# Fitting a nanobody to a DUF7710 domain

A surface that mixes aromatic rings with small polar groups poses a chemical problem. Covering the rings releases ordered water, but covering a hydroxyl or an amide costs energy unless the binder replaces the hydrogen bonds that water provided. The site considered here, on a DUF7710 domain-containing protein from Methylosinus, is such a mixture, with phenylalanines among serines, asparagines, histidines and charged residues.

Target sequence: MVDVWVFNGNSSRFPSAIFVSKDKAMQWASEKGLAGTLTKYPVDIPLYDYAIENGWFKPKSEKHCSSEFIGNFSSASQDHIHIGSEDPSC

Starting nanobody (VHH): QVQLVESGGGLVQPGGSLRLSCAASGFKSDDYLAAWFRQAPGKEREGVSWLNTLRRTATYVDSVKDRFTISRHNANNTVYLQMNMLKPEDTAIYYCAARDYFVDNPDEEDFDYWGQGTQVTVSS

This is the structural model for those sequences.
Amino acid sequence: MVDVWVFNGNSSRFPSAIFVSKDKAMQWASEKGLAGTLTKYPVDIPLYDYAIENGWFKPKSEKHCSSEFIGNFSSASQDHIHIGSEDPSC
Amino acid sequence: QVQLVESGGGLVQPGGSLRLSCAASGFKSDDYLAAWFRQAPGKEREGVSWLNTLRRTATYVDSVKDRFTISRHNANNTVYLQMNMLKPEDTAIYYCAARDYFVDNPDEEDFDYWGQGTQVTVSS
Repeated sequence: MVDVWVFNGNSSRFPSAIFVSKDKAMQWASEKGLAGTLTKYPVDIPLYDYAIENGWFKPKSEKHCSSEFIGNFSSASQDHIHIGSEDPSC
Repeated sequence: QVQLVESGGGLVQPGGSLRLSCAASGFKSDDYLAAWFRQAPGKEREGVSWLNTLRRTATYVDSVKDRFTISRHNANNTVYLQMNMLKPEDTAIYYCAARDYFVDNPDEEDFDYWGQGTQVTVSS
């Protein structure tokens, strides 16, 4: 099974990079001084199905089985890395 | 098992400020969608603010925009709602809610985890 690391900049609507190598992703983010999130995704496995297979999500209603919900399912408990530090909080 | 425990409610004069806290524990991931809801007497519970901790994006209903700020302190996994310029209309029980998956169009009533609520009263 091949996994990829997907980078989303903070507040970005779309990913800006996808890497097979976690180390290359981390190096690129460091060299460019980036802030965002790297999230691990399986190749050829829809995220909705992946989350169910791993027990990270269980459908509880008809809405959770709808085309709109499945197509908009964007993340769950996948491995991820926050880059460029977290927002300060009070 | 996920637990959410609110604190920080109380009585405040109009124009005053309060900070609500929601201590979160038991999530499998470091990130989740967090939300604050409120229910005023005789009204339906309504969403106030949402924080996607993975994308670090915050959303607010228009009535609290520019007055309320949602944030998270990652070291203690506590979600905050900073409420400034409080009005009598903000009087309500405030609830922390969360879910551990992300969908681009989240539903207000589609949260799996809820706190007990904390009372906020804005009165002169």

Numbering runs sequentially along each chain and follows no antibody scheme. All structures and binding effects described here are computational estimates that experiments would have to confirm. Each mutant is made from, and compared with, the best design so far, called the incumbent. Mutations always refer to the binder.

## D31T and R55E

Asp31, in the binder's CDR1 loop, hydrogen-bonds to and lies against target His80 and His82. Arg55, in CDR2, rests on target Asn8 and hydrogen-bonds to the backbone of target Ser12.

The mutant is strongly disfavored by the calculation, and the starting design stays. No reliable binding pose emerges, so there are no new contacts to inspect. Removing a carboxylate and reversing a charge could each do harm, and the pairing cannot separate them.

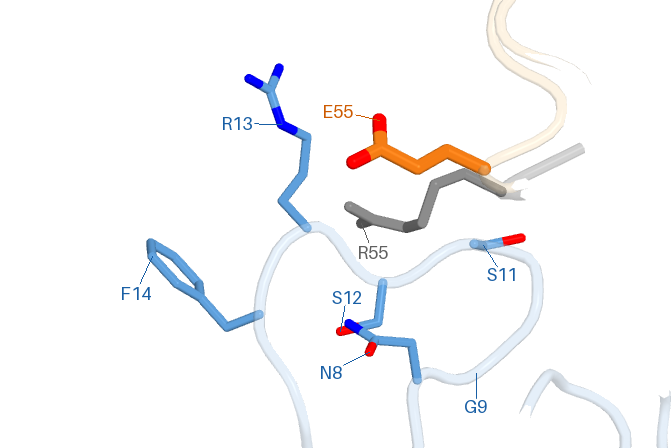
R55E near target Asn8, Ser12 and Arg13, with the old side chain in gray, the new one in orange and target residues in blue. Here and below, any dashes link polar atoms that lie close in one sampled model; the text goes by what most predictions agree on, which may be fewer bonds.

## R55H and T57I

Arg55, with its contacts to target Asn8 and Ser12, changes together with Thr57, a CDR2 residue that has no lasting hold on the target.

Predicted binding is improved, and this mutant becomes the incumbent. His55 still lies on Asn8 and forms a main-chain hydrogen bond with the backbone of target Ser11. The backbone of binder Arg56 also bonds to Ser11, while Ile57 settles against Ser11 and target Arg13. CDR2 seems to fit this target loop more closely, though neither mutation can take sole credit.

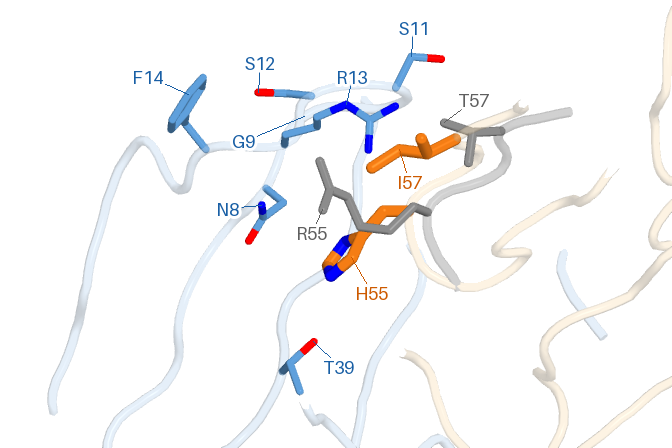
R55H and T57I beside target Asn8, Ser11, Ser12 and Arg13.

## Y101T and V103H

Both positions are in CDR3. Tyr101 nestles against target Phe57, Phe69 and Phe73, and Val103 shares Phe69 and Phe73.

The pair underperforms badly in silico and yields no dependable pose. Putting more polar side chains against a cluster of phenylalanines probably sacrifices hydrophobic burial, but either change might be responsible.

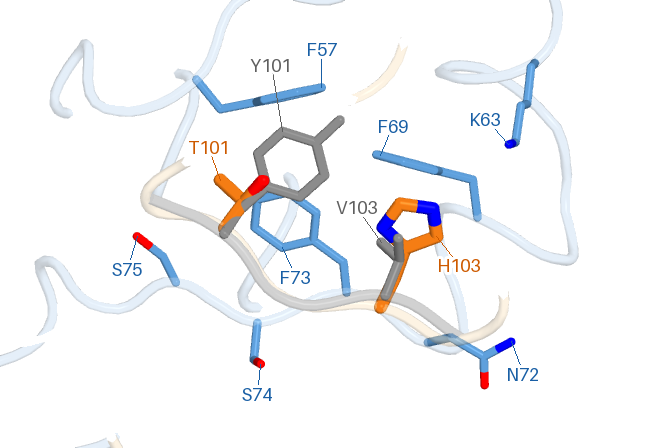
Y101T and V103H near target Phe57, Phe69 and Phe73.

## V103T and N105F

Val103 sits on target Phe69 and Phe73, while Asn105, further along CDR3, only grazes target Glu68.

The calculation favors this mutant, and both mutations are carried forward. Thr103, similar in shape to valine but bearing a hydroxyl, touches Phe69 and target Asn72, which may suit a position where nonpolar and polar surfaces meet. Phe105 finds no persistent partner, and binder Asp31 loses its packing against target His82. These contacts do not account for the gain.

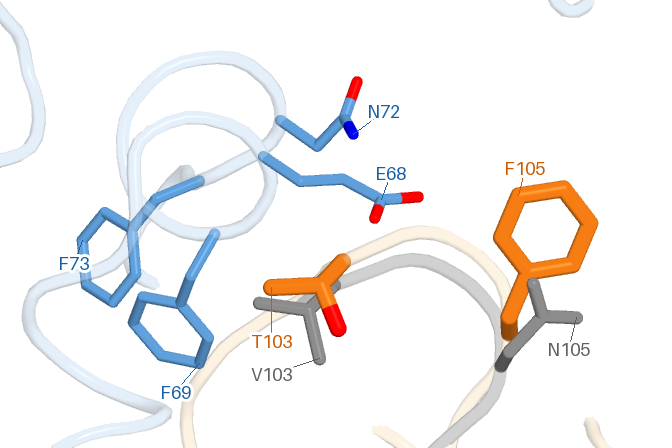
V103T and N105F with target Glu68, Phe69, Asn72 and Phe73.

## R56G

In CDR2, Arg56 leans on target Asn10 and hydrogen-bonds through its own backbone to target Ser11.

Predicted binding is reduced, so arginine stays. Gly56 keeps the backbone bond, which needs no side chain, but the Asn10 contact disappears and binder Ile57 loses touch with target Arg13. Glycine probably both removes useful surface and loosens the loop.

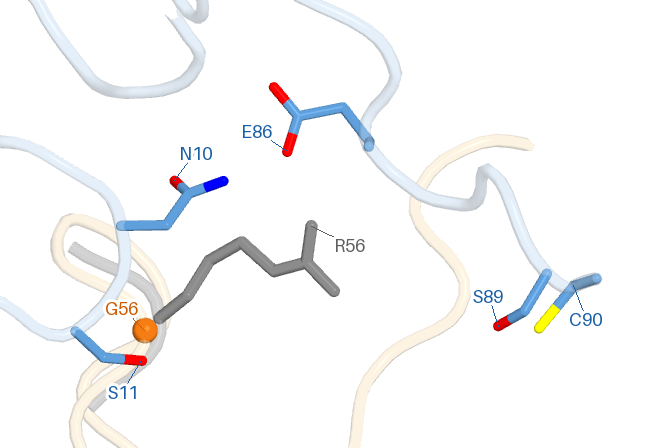
R56G beside target Asn10 and Ser11.

## I57F

The incumbent's Ile57 lies along target Ser11, Ser12 and Arg13.

Phenylalanine is disfavored by the calculation. It reaches Ser11 and Arg13 but no longer Ser12. Since both side chains are hydrophobic, the likely difference is shape, with a compact branched group following this loop better than a flat ring.

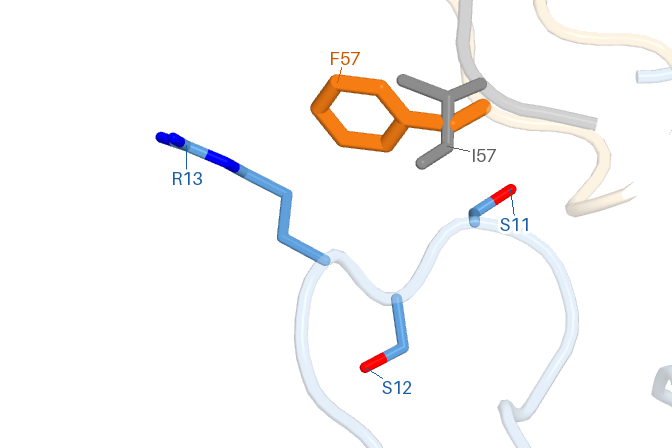
I57F against target Ser11, Ser12 and Arg13.

## D31Y

Asp31 hydrogen-bonds to target His80 and His82 and also rests against His80.

Predicted binding falls sharply. Tyr31 still touches His80, but both hydrogen bonds are gone. As a lone mutation, this is good evidence that the histidines prefer a small carboxylate, able to accept hydrogen bonds from their rings, over added aromatic bulk.

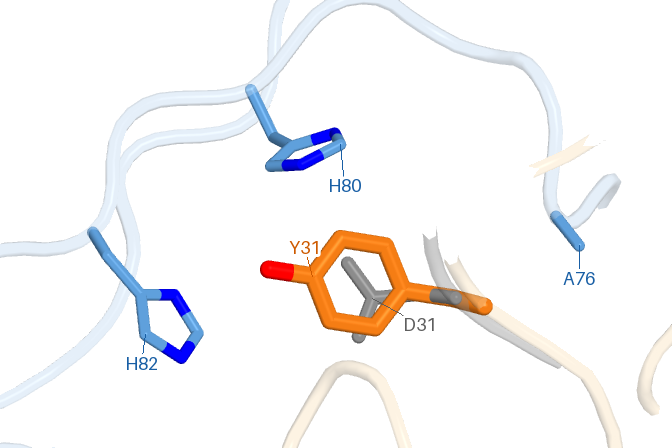
D31Y facing target His80 and His82.

## Y101T

Tyr101, the binder's partner for target Phe57, Phe69 and Phe73, now changes by itself.

The mutant underperforms by a wide margin in silico, and the model cannot place it with confidence. Threonine is presumably too short and polar to cover the phenylalanines. Y101T could therefore have been enough to sink its earlier pairing with V103H.

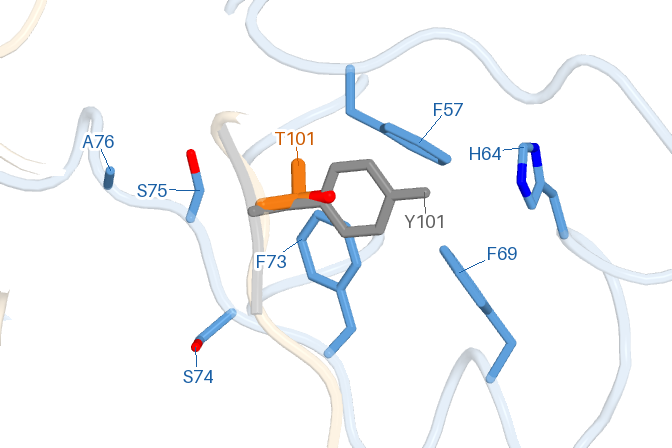
Y101T at target Phe57, Phe69 and Phe73.

## Y101I and D110Y

Tyr101 occupies the target's phenylalanine cluster, and Asp110, also in CDR3, forms a salt bridge with target Lys63.

The calculation strongly disfavors the combination, again without a trustworthy pose. Isoleucine is hydrophobic but lacks the reach and flat face of a ring, while tyrosine at 110 cannot make a salt bridge. Either loss could explain the result.

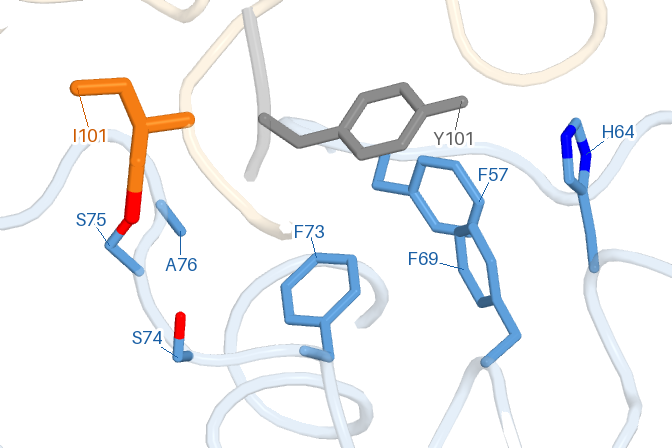
Y101I among target Phe57, Phe69 and Phe73.

## P106L

Pro106, in CDR3, makes no sustained contact with the target.

Leucine outperforms proline in silico, and the mutant takes over as incumbent. Leu106 has no stable target contact either, but its neighbor Phe105 now lies against target Lys63, Glu68 and Phe69. Binder Asp107, meanwhile, gives up its salt bridge to Lys63. Proline restricts the backbone, so replacing it plausibly lets the loop bring Phe105 onto the surface. A residue can matter without touching the target.

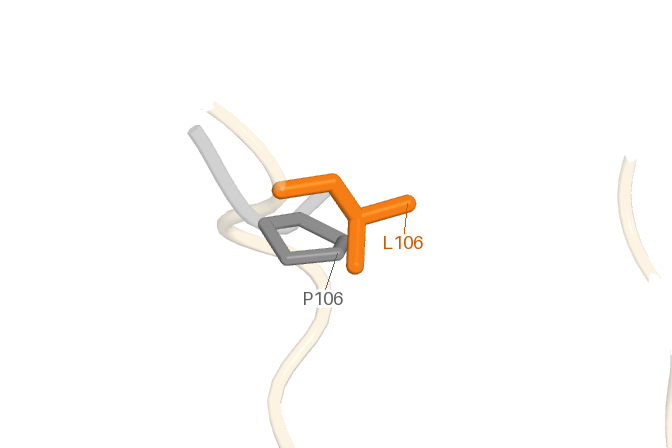
P106L, with no target residue near enough to be drawn.

## I57T and F105N

Both positions return to their starting residues. In the incumbent, Ile57 touches target Ser11 and Arg13, and Phe105 covers target Lys63, Glu68 and Phe69.

Predicted binding is reduced, and the incumbent stands. Thr57 only brushes Ser11, and Asn105 only brushes Lys63. Binder Asp107 regains its salt bridge to Lys63, and binder Asp110 hydrogen-bonds to target His64. Such polar contacts compete with water and apparently do not repay the lost packing.

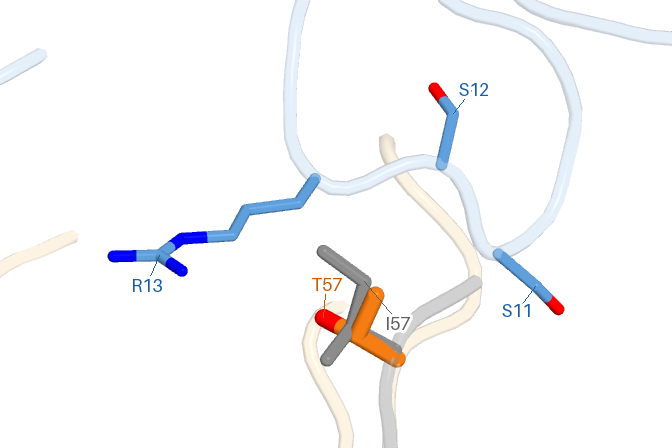
I57T next to target Ser11, Ser12 and Arg13.

## I57N and F105Q

Amide side chains replace Ile57, which rests on target Ser11 and Arg13, and Phe105, which spans target Lys63, Glu68 and Phe69.

This mutant underperforms in silico. Asn57 makes just a glancing contact with target Asn10, and Gln105 retains only Lys63. Binder Asp104 also ends up near target Glu68, bringing negative charges together. Reduced packing and repulsion may both contribute.

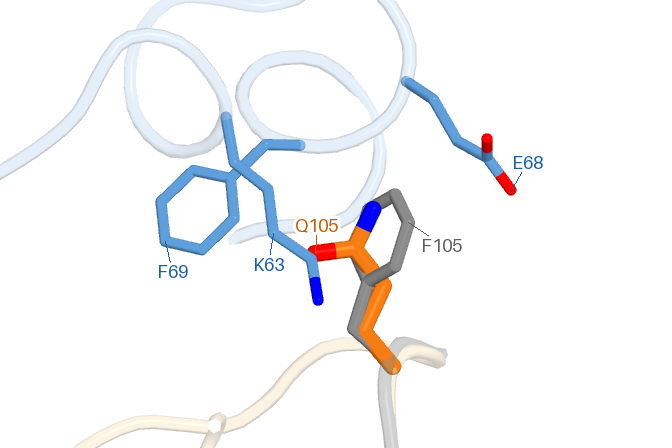
F105Q near target Lys63, Glu68 and Phe69.

## S29Q and I57S

Ser29, in CDR1, hydrogen-bonds to the backbone of target Ala76, while Ile57 contacts target Ser11 and Arg13.

The pair is disfavored by the calculation. Gln29 touches Ala76 without the hydrogen bond, and Ser57 scarcely reaches Ser11. The result fits the other polar replacements at 57, although each came with a second mutation that could share the blame.

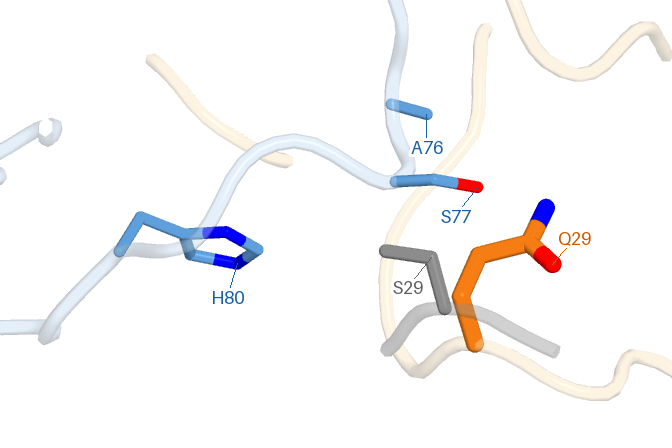
S29Q beside target Ala76 and Ser77.

## S29Y and F105M

Ser29 supplies the hydrogen bond to the target's Ala76 backbone, and Phe105 sits on target Lys63, Glu68 and Phe69.

Predicted binding is greatly reduced. Tyr29 lies against target Ser77 and loses the Ala76 bond, whereas Met105 keeps the same partners as phenylalanine. Suspicion falls on the bulky residue at 29, but methionine may also fit less well despite having the same neighbors.

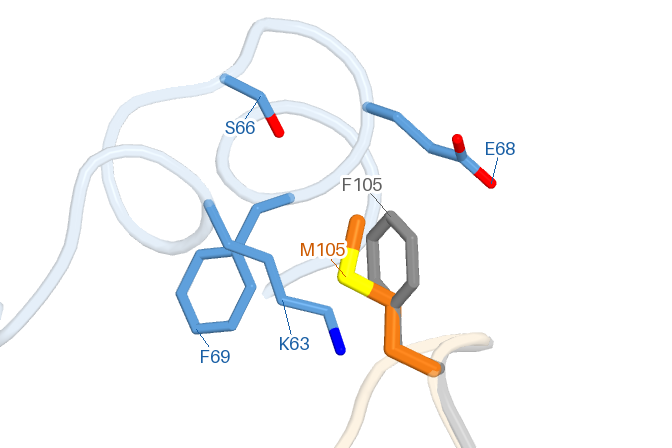
F105M against target Lys63, Glu68 and Phe69.

## D100K and Y101Q

Asp100, in CDR3, shares a backbone-to-backbone hydrogen bond with target Ala76. Next to it, Tyr101 engages target Phe57, Phe69 and Phe73.

The calculation heavily disfavors this mutant. Lys100 preserves the backbone bond, and Gln101 touches Phe57 and Phe73 but misses Phe69. In CDR2, Arg56 loses its bond to target Ser11, and Ile57 leaves target Ser11 and Arg13. The charge reversal, the missing ring or both may shift the whole binder.

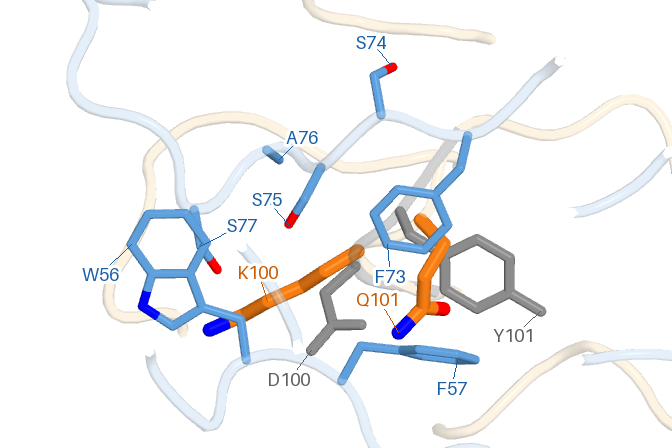
D100K and Y101Q near target Phe57, Phe73 and Ala76.

## Y101F and F102N

Tyr101 contacts the target's phenylalanine cluster. Its neighbor Phe102 lies over target Ser75 and Ala76 and hydrogen-bonds, main chain to main chain, with target Ser74.

The mutant underperforms severely in silico and is not kept. Phe101 retains all of tyrosine's packing partners, and binder Asp110 gains a hydrogen bond to target His64. Asn102 holds the Ser74 bond but no longer covers Ser75 and Ala76. That lost packing is the likelier cause, though a role for the tyrosine hydroxyl cannot be excluded.

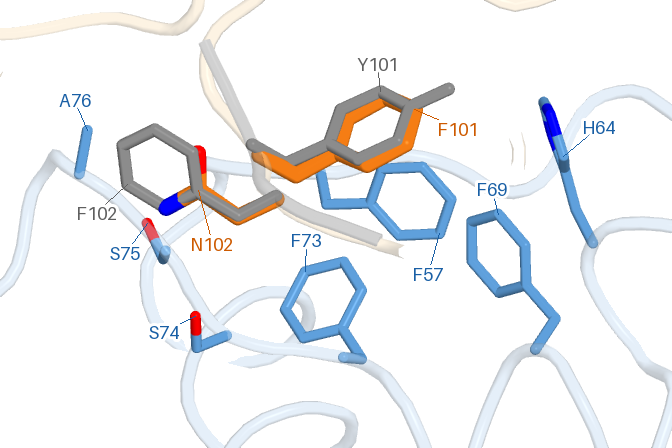
Y101F and F102N with target Phe69, Phe73, Ser74, Ser75 and Ala76.

## The resulting design

The best design overall is the incumbent established by P106L, carrying R55H, T57I, V103T, N105F and P106L. It far outperforms the starting nanobody in silico, and its interface is modelled with confidence.

Final sequence: QVQLVESGGGLVQPGGSLRLSCAASGFKSDDYLAAWFRQAPGKEREGVSWLNTLHRIATYVDSVKDRFTISRHNANNTVYLQMNMLKPEDTAIYYCAARDYFTDFLDEEDFDYWGQGTQVTVSS

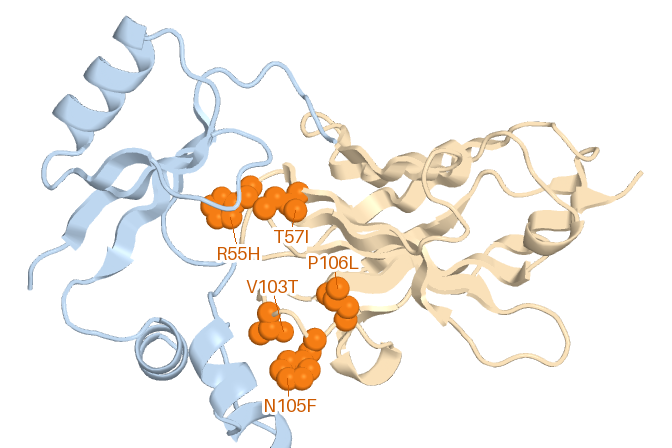
The final complex, with the target in pale blue, the binder in pale orange and side chains that differ from the start as orange spheres.

## What this target wants from a binder

The predictions favor a CDR3 with aromatic residues at 101, 102 and 105. Tyr101 meets target Phe57, Phe69 and Phe73, Phe102 covers target Ser75 and Ala76, and Phe105 lies on target Lys63, Glu68 and Phe69. Threonine is accommodated at 103, and leucine is preferred over proline at 106, apparently because it helps Phe105 reach the target. Binder Glu109 and Asp110 add salt bridges to target Lys63.

In CDR1, the calculations favor small hydrogen-bonding side chains: Asp31 for target His80 and His82 and, less certainly, Ser29 for the target's Ala76 backbone. In CDR2, they favor His55 and Arg56 along the target's Asn8 to Ser11 stretch, with a branched hydrophobic Ile57 against target Ser11 and Arg13.

The clearest changes to avoid, each disfavored on its own, are tyrosine at 31, glycine at 56, phenylalanine at 57 and threonine at 101. Paired mutations also argue, more tentatively, against bulk at 29, other nonaromatic residues at 101, and polar side chains at 57, 102 and 105.